Designing a minibinder against a TubC N-terminal docking domain-containing protein

An exposed β-strand offers backbone groups that need hydrogen-bond partners, while the greasy side chains beside it need shelter from water. A binder must meet both demands with one fold, among scattered charges. That is the problem posed by this site on a TubC N-terminal docking domain-containing protein from Pseudomonadota. Every structure and outcome here is computed, and none is measured.

Target sequence: MKKMGFSITTAEGHFLTRCELKQEGQGIYLDTSFEKNVVKSVTVPKLKQLAEIKQKLEAAHPEVKLWAVELFKDQGKAFCRSATSDAPPWFKTQHERNGRLYSVQ

Starting binder, 79 residues: QLKISYNAKFSNGKSPSKKEVKAQLKLALKLLEQNADVMPKKVVKDFKKKFKAAEKGKVSQKEFFYDIFQFFEALLKAQ

Predicted structure:
């Protein structure tokens, strides 16, 4: 089991996979993308770094709730656990809710 | 006037290609040069060093992601 780091996930089980500068006309944007493929997730090594990103994204998009998760990899399979007191809503089993590892598919 | 904001997509996006990462670095360096006079001198120096190292392949994808986020925040603060 190897630690991959911390990432951000959505209620739909998508993970942050892209964070890019974009220029459109005179505007500069930080374009973020989420997708279901956890293997492609971008990660940061420290929870404080991730919490900063999460807070800024939620502030910019008040209609969206995000969760911080710690990601792990073992034999090509991905696992995660909640990095905040509440778990993502797709954590449905007692094992997952008790802070043990969730097998991401 | 420069308009800077966050944008989040919730879609079946693809991981960036090597070409797209390279374009990101070019844009970041361009924006750094264009805004250097409205940013603290130490901040400009530190980001220039980080982006130059990334150009040489000395920065992991994980470090580059966070550096891009921090750079965008610095641009917002300079506005």
């Amino acid at each position: 089991m190897k630690k991959m780091g911390f990432s951000i996930t959505t209620a739909e089980g998508h993970f942050l996979t892209r964070c890019e500068l974009k220029q459109e006309g005179q505007g500069i944007y930080l374009d973020t993308s989420f997708e279901k493929n956890v293997v492609k997730s971008v990660t940061v090594p420290k929870l404080k770094q991730l919490a900063e990103i999460k807070q800024k994204l939620e502030a910019a998009h008040p209609e969206v709730k995000l969760w911080a998760v710690e990601l792990f990899k073992d034999q090509g399979k991905a696992f995660c656990r909640s990095a905040t007191s509440d778990a993502p809503p797709w954590f449905k089993t007692q094992h997952e809710r008790n802070g043990r590892l969730y097998s991401v598919q | 006037q420069l308009k800077i904001s966050y944008n989040a997509k919730f879609s079946n996006g693809k991981s960036p290609s090597k070409k797209e990462v390279k374009a990101q670095l070019k844009l970041a360096l361009k924006l750094l040069e264009q805004n250097a006079d409205v940013m603290p001198k130490k901040v400009v120096k530190d980001f220039k060093k980080k982006f130059k190292a990334a150009e040489k392949g000395k920065v992991s994808q994980k470090e580059f992601f966070y550096d891009i986020f921090q750079f965008f925040e610095a641009l917002l603060k300079a506005q």

The binder initially pairs a strand with the target's Ile28 to Phe34 and lays its third helix across target Leu21, Leu30 and Ile53. Each round alters the parent, meaning the best design so far.

We begin with Lys9→His/Phe72→Asn. Lys9 pairs its backbone with target Phe34, and Phe72 rests on target Leu21, Ile28, Tyr29 and Leu30. Once these changes are introduced, the binder is predicted to bind more weakly. His9 only grazes Phe34, and Asn72 keeps just the leucines. A small amide probably covers this greasy patch poorly, though either change could contribute.

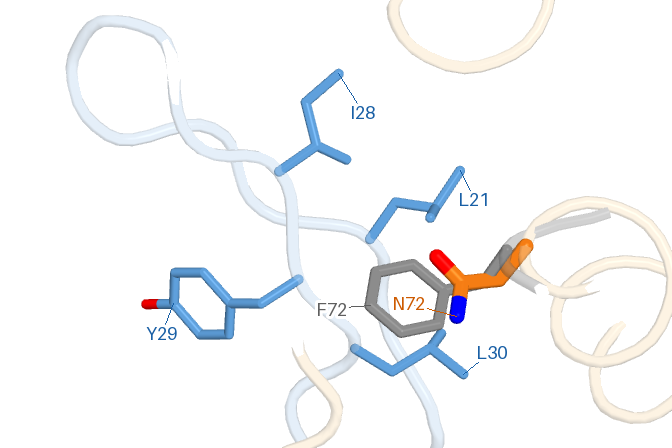
Phe72→Asn beside target Leu21, Ile28, Tyr29 and Leu30, with the old side chain gray, the new one orange and target residues blue. Throughout, dashed lines are the polar contacts of just the one model drawn; the text goes by what most predictions agree on, which may be fewer bonds.

Lys3→His alters a loop residue whose backbone bonds to target Ile28. This binder is a comparable predicted hit to the parent, which stays. His3 keeps the bond and adds contacts with target Gln26 and Gly27, to no evident benefit.

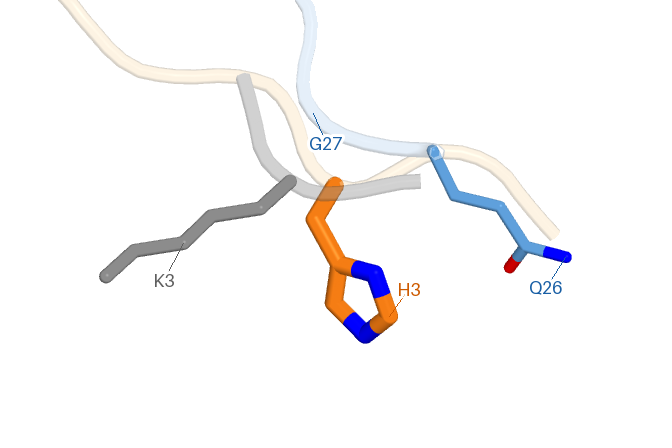
Lys3→His near target Gln26 and Gly27.

Next comes Ile4→Leu/Phe69→Ile/Phe71→Val. Ile4 has no lasting contact, Phe69 touches target Leu30, Glu52, Ile53 and Lys56, and Phe71 covers target Leu21. With these changes, modelled binding comes out weaker. Leu4 reaches target Ile28, but Ile69 retains only Ile53 and Val71 hardly meets Leu21. Shrinking both rings plausibly leaves the helix underpacked.

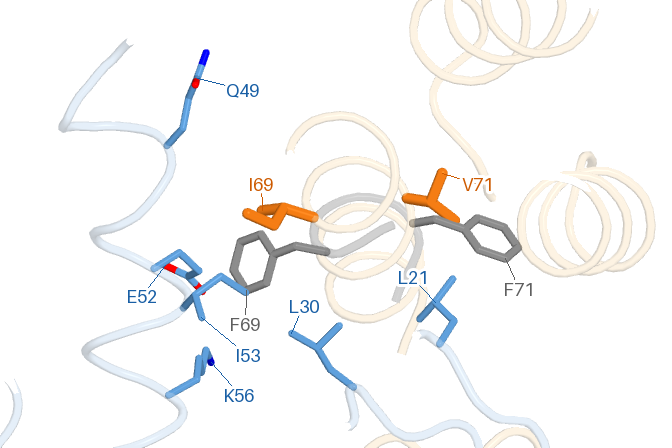
Phe69→Ile/Phe71→Val near target Leu21, Leu30, Glu52, Ile53 and Lys56.

In Asn7→His/Lys9→Tyr/Gln24→Trp, the first two residues pair with target Thr32 and Phe34, while Gln24, in the first helix, touches target Glu20 and hydrogen-bonds to the Leu21 backbone. Given these changes, the binder is expected to bind far worse. No reliable pose emerges, so the cause cannot be located.

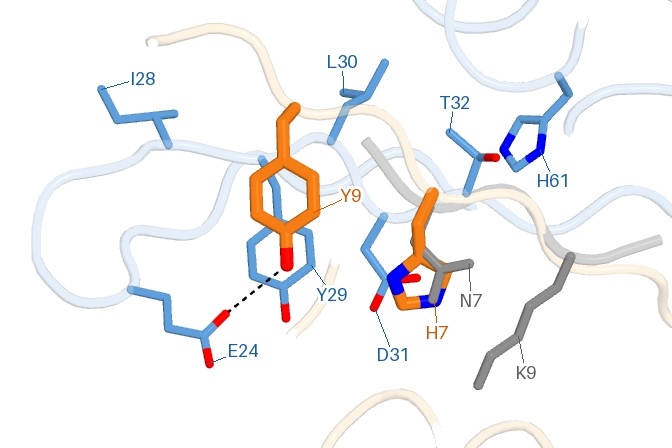
Asn7→His/Lys9→Tyr beside the target strand from Ile28 to Thr32.

Phe69→Val/Phe71→Arg/Phe72→Trp replaces three rings that together cover target Leu21, Leu30 and Ile53. Relative to the parent, this makes a far poorer predicted binder, with no trustworthy pose. A cavity, a charge and extra bulk may each disrupt the hydrophobic face.

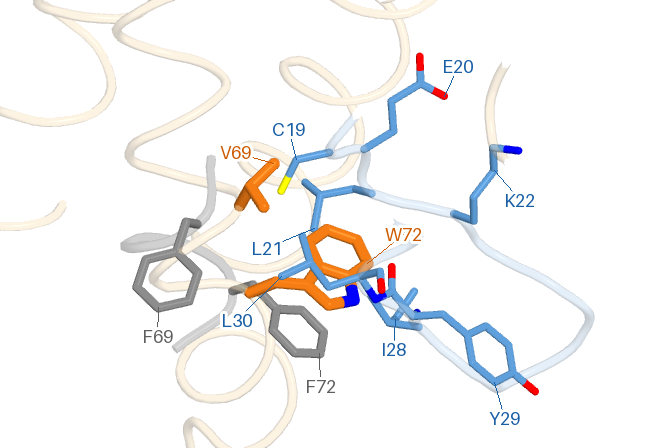
Phe69→Val/Phe72→Trp, laid onto the parent's pose, near target Cys19, Leu21, Ile28 and Leu30.

Phe65→Tyr adds a hydroxyl to a third-helix ring lying against target Leu16, Cys19, Val42, Val44 and Ile53. Once it is introduced, predicted binding tightens, and this design becomes the parent. Tyr65 sits against target Arg18, Cys19 and Val42, and binder Glu20 loses its salt bridge to Arg18. The hydroxyl may favor this more polar setting, although no hydrogen bond from it is evident.

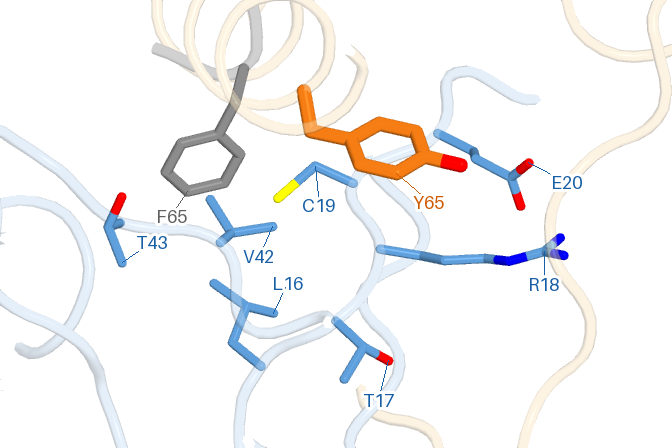
Phe65→Tyr among target Leu16, Arg18, Cys19 and Val42.

Lys3→Arg/Lys14→Met involves two loop residues. Lys3 now pairs with target Ile28 and Leu30 and touches Tyr29, while Lys14 bonds through its backbone to target Arg18. The variant is a comparable predicted hit, so the parent stays. These contacts all persist, probably because they rely mostly on backbone atoms.

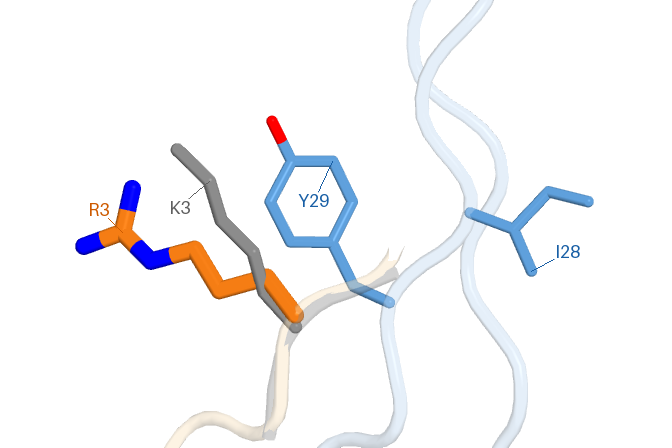
Lys3→Arg beside target Ile28 and Tyr29.

Phe72→Met replaces the ring on target Leu21, Ile28, Tyr29 and Leu30. With methionine, computed binding comes out far weaker. Met72 touches the same residues, but the pose shifts and the strand pairing rearranges. The neighbors alone do not explain the loss, which suggests that phenylalanine's particular shape matters.

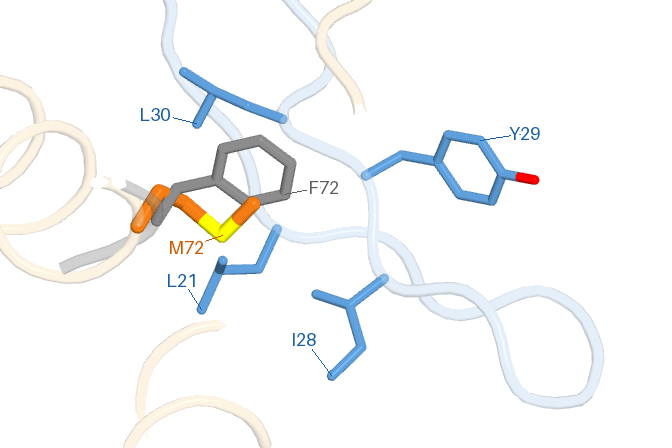
Phe72→Met against target Leu21, Ile28, Tyr29 and Leu30.

Tyr65→Met removes the ring next to target Arg18, Cys19 and Val42. Given this change, the binder is predicted to bind worse. Met65 touches target Thr17, Arg18 and Val42, but both it and binder Ile68 lose Cys19. A flexible chain perhaps seats the helix less well than tyrosine does.

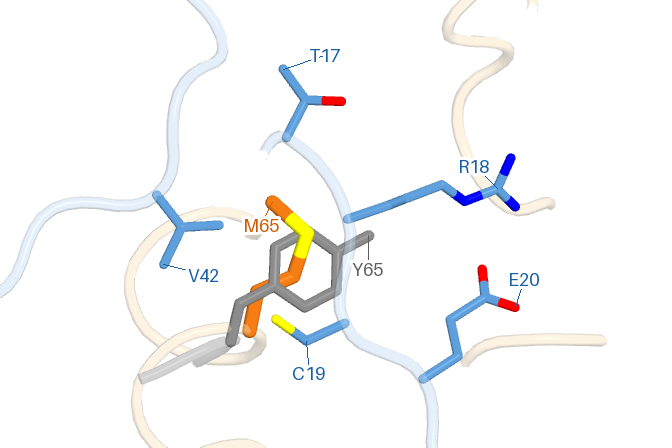
Tyr65→Met near target Thr17, Arg18, Cys19 and Val42.

Ser15→Glu changes a loop residue hydrogen-bonded to target Lys40. Relative to the parent, it makes an equivalent predicted binder and is not kept. Glu15 forms a salt bridge with Lys40, while binder Asn7 loses bonds to target Asp31 and Phe34. Exposed ion pairs often gain little, since water already satisfies both charges.

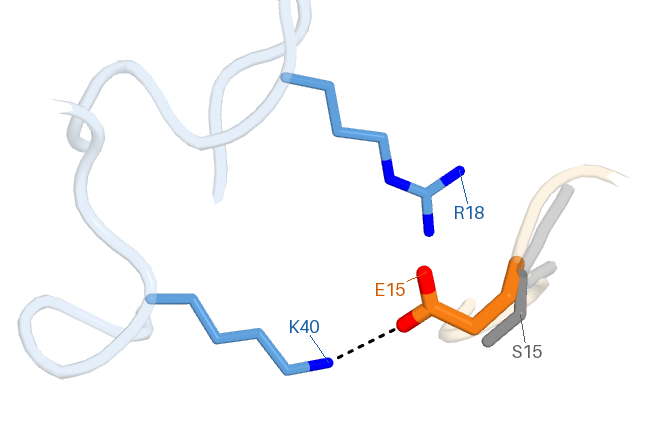
Ser15→Glu near target Arg18 and Lys40, with the old binder laid onto the new pose.

In Tyr6→Leu/Ala8→Phe/Asp67→Tyr, the strand's Tyr6 touches target Thr10, Phe34, His61 and Val64, Ala8 grazes target His14 and Phe34, and Asp67 has no stable contact. Once these changes are introduced, the binder is predicted to bind more tightly, and all three carry forward. The strand slides by two residues, so binder Ser5, Asn7 and Lys9 pair with target Ile28, Leu30 and Thr32. Phe8 bonds through its backbone to target His61, while Leu6 and Tyr67 lack steady contacts. Moving the aromatic ring along the strand may favor this register, but no change is tested alone.

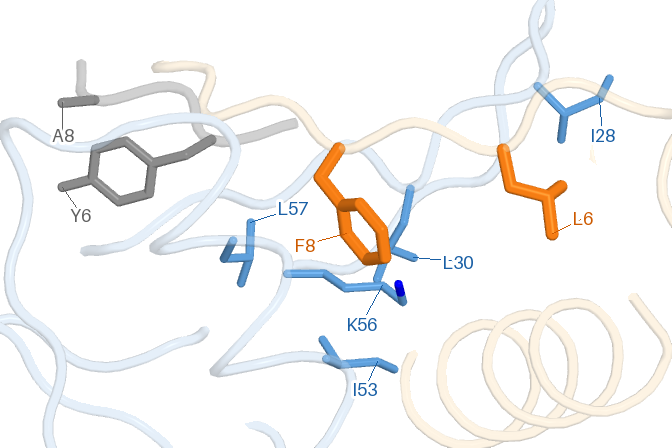
Tyr6→Leu/Ala8→Phe near target Ile28, Leu30, Ile53, Lys56 and Leu57, with the old binder laid onto the new pose.

Asn7→Leu/Gln70→Glu follows. Asn7 pairs with target Leu30 and touches Tyr29, and Gln70 brushes target Gln49. This binder is a stronger predicted hit and becomes the parent. Leu7 adds a backbone bond to target Ile28, and binder Phe10, Ser11 and Gly13 gain bonds to target His61, Thr32 and Ser33, respectively. Leucine may suit the strand and its tyrosine neighbor better, though Glu70, still only brushing Gln49, cannot be ruled out.

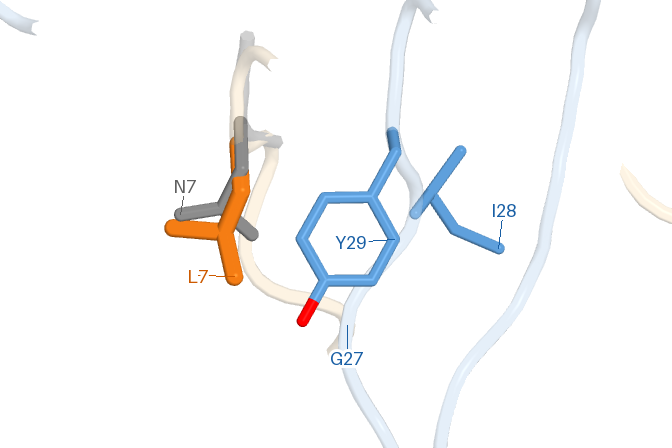
Asn7→Leu beside target Gly27, Ile28 and Tyr29.

Ser5→Asn alters a residue paired with the target Ile28 backbone. With it, modelled binding comes out about equal, and the parent stays. Asn5 keeps that pairing, which presumably needs no particular side chain, although binder Phe10 and Ser11 lose hydrogen bonds.

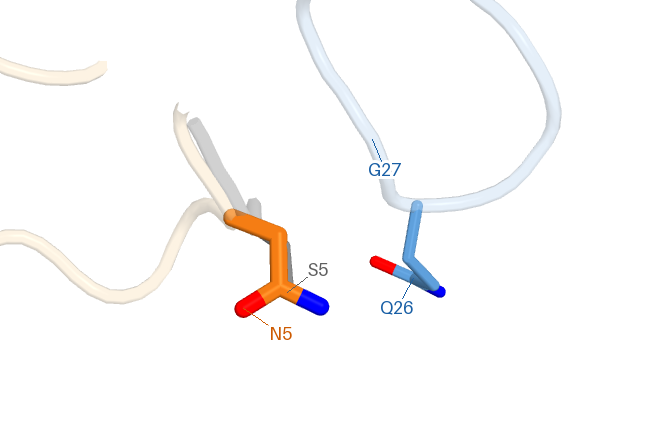
Ser5→Asn near target Gln26 and Gly27.

In Leu6→Val/Gln24→Leu/Ile68→Val, Leu6 now leans on target Ile28, Gln24 hydrogen-bonds to target Glu20 and Leu21, and Ile68 covers target Cys19 to Leu21. Given these changes, the binder is expected to bind far worse. No dependable pose results. Leucine cannot make glutamine's side-chain bonds and both valines offer less surface, so any of these could be responsible.

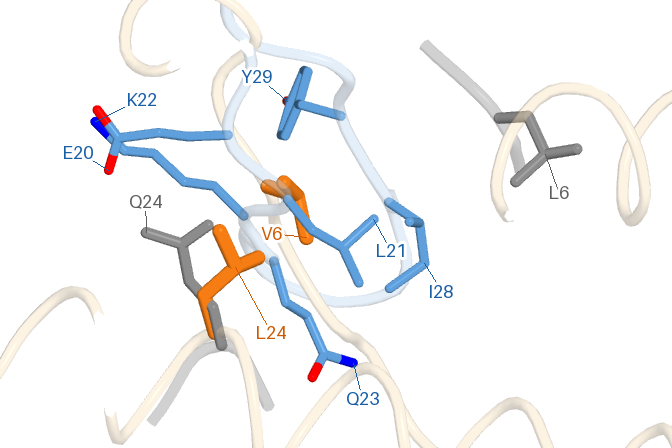
Leu6→Val/Gln24→Leu, laid onto the parent's pose, near target Glu20, Leu21 and Ile28.

Next is Ile4→Lys/Tyr65→Phe/Phe69→Tyr. Ile4 touches target Ile28, Tyr65 lies on target Thr17, Arg18, Cys19 and Val42, and Phe69 nestles among target Leu16, Cys19, Val44, Leu50 and Ile53. Relative to the parent, this makes a far poorer predicted binder. The pose moves, Lys4 loses contact, Phe65 keeps only Cys19 and Val42, and Tyr69 meets target Leu30 and Ile53. The greasy pocket may reject a hydroxyl, but undoing the earlier gain at binder position 65 probably costs something too.

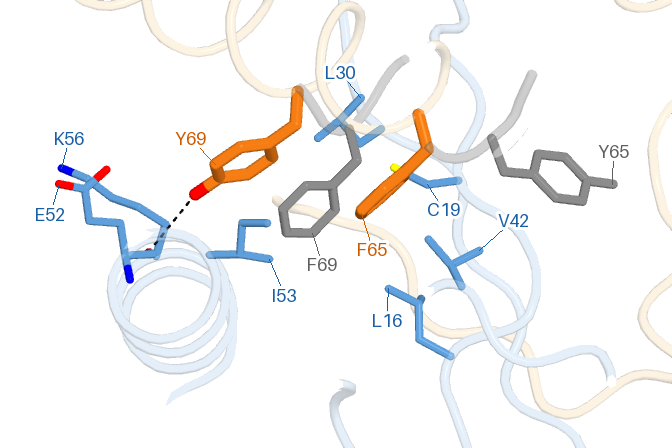
Tyr65→Phe/Phe69→Tyr near target Leu16, Cys19, Leu30, Val42 and Ile53.

Ile4→Val/Phe8→Tyr changes the residue on target Ile28 and the ring now lodged among target Leu30, Ile53, Lys56 and Leu57. Once these changes are introduced, predicted binding weakens. The strand slips, placing Val4 against Lys56 and Leu57 and Tyr8 against target Phe34. The cost of burying a hydroxyl could explain the slip, though valine may contribute.

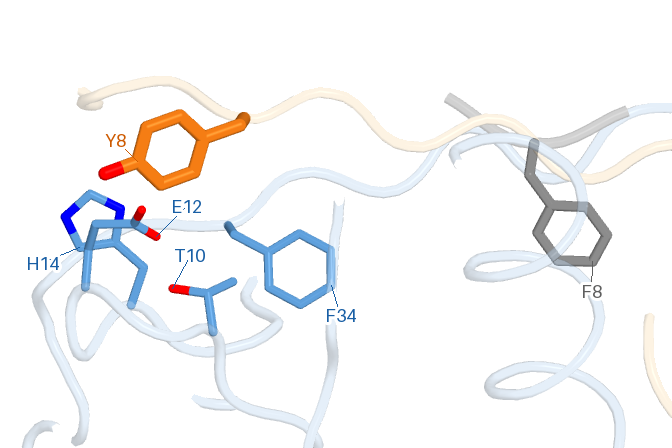
Phe8→Tyr near target Thr10, His14 and Phe34, with the old binder laid onto the new pose.

Phe71→Leu replaces a ring whose only partner is target Leu21. This binder is a weaker predicted hit. Leu71 scarcely reaches Leu21, the pose shifts, and binder Ile4 and Leu6 leave target Ile28. The ring's reach seems to help hold the whole arrangement.

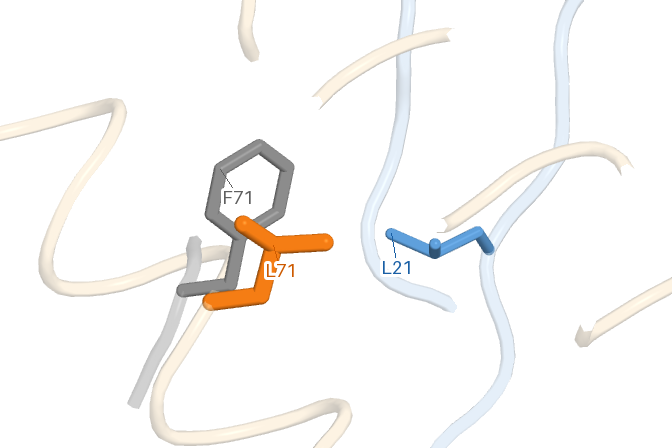
Phe71→Leu beside target Leu21.

In Phe8→Thr/Leu27→Met/Glu73→Leu, Phe8 occupies the pocket by target Leu30 and Leu57, Leu27 touches target Leu21 to Gln23 and Ile28, and Glu73 meets target Gln49. With these changes, computed binding comes out far weaker. The strand slips, Thr8 lands by target Phe34, Met27 keeps only Leu21 and Lys22, and Leu73 touches target Glu52 and Ile53. Losing the anchoring ring is a plausible cause, though it is not isolated.

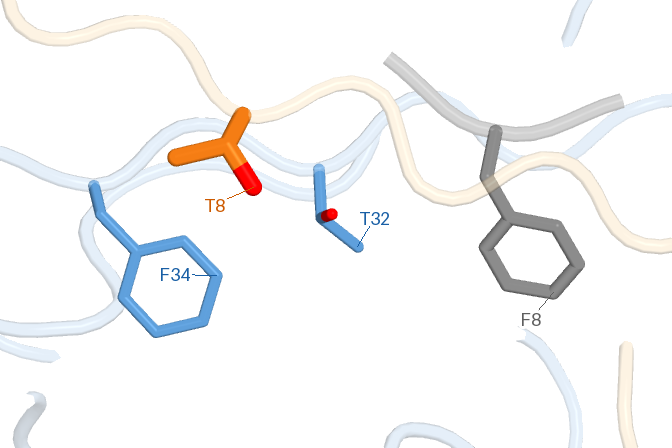
Phe8→Thr near target Thr32 and Phe34, with the old binder laid onto the new pose.

The best design therefore carries Tyr6→Leu/Asn7→Leu/Ala8→Phe/Phe65→Tyr/Asp67→Tyr/Gln70→Glu. It is predicted to bind far better than the start, with a confidently modelled interface.

Final binder: QLKISLLFKFSNGKSPSKKEVKAQLKLALKLLEQNADVMPKKVVKDFKKKFKAAEKGKVSQKEFYYYIFEFFEALLKAQ

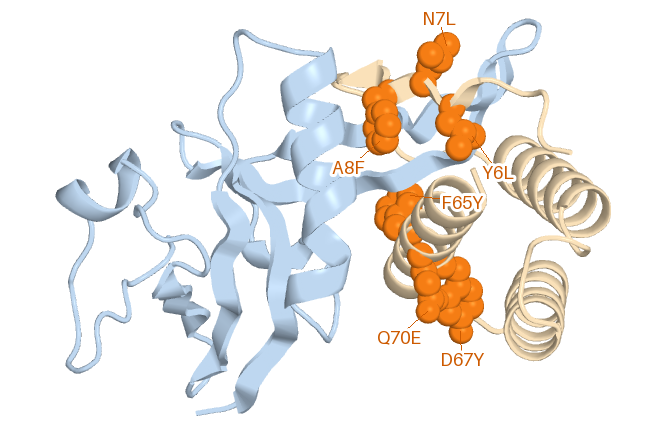
The final complex, with the target pale blue, the binder pale orange and side chains that differ from the start shown as orange spheres.

The predictions favor a binder strand paired along target Ile28 to Thr32, with leucine at binder position 7 beside target Tyr29 and phenylalanine at 8 between target Leu30 and the helix bearing Ile53 and Leu57. On the binder's third helix, they favor tyrosine at 65 by target Arg18 and Cys19, phenylalanine at 69 in the pocket by target Leu50 and Ile53, and phenylalanines at 71 and 72 over target Leu21. Single changes support 65, 71 and 72, whereas the evidence for 7, 8 and 69, and for keeping binder Gln24 bonded to target Glu20 and Leu21, comes from combinations.

Binder positions 3, 5, 14 and 15 tolerate the changes tried, and added peripheral salt bridges bring no predicted gain. The models disfavor replacing the interface rings with smaller or flexible side chains, and suggest caution with hydroxyls at binder positions 8 and 69, where the target's pockets are largely hydrophobic.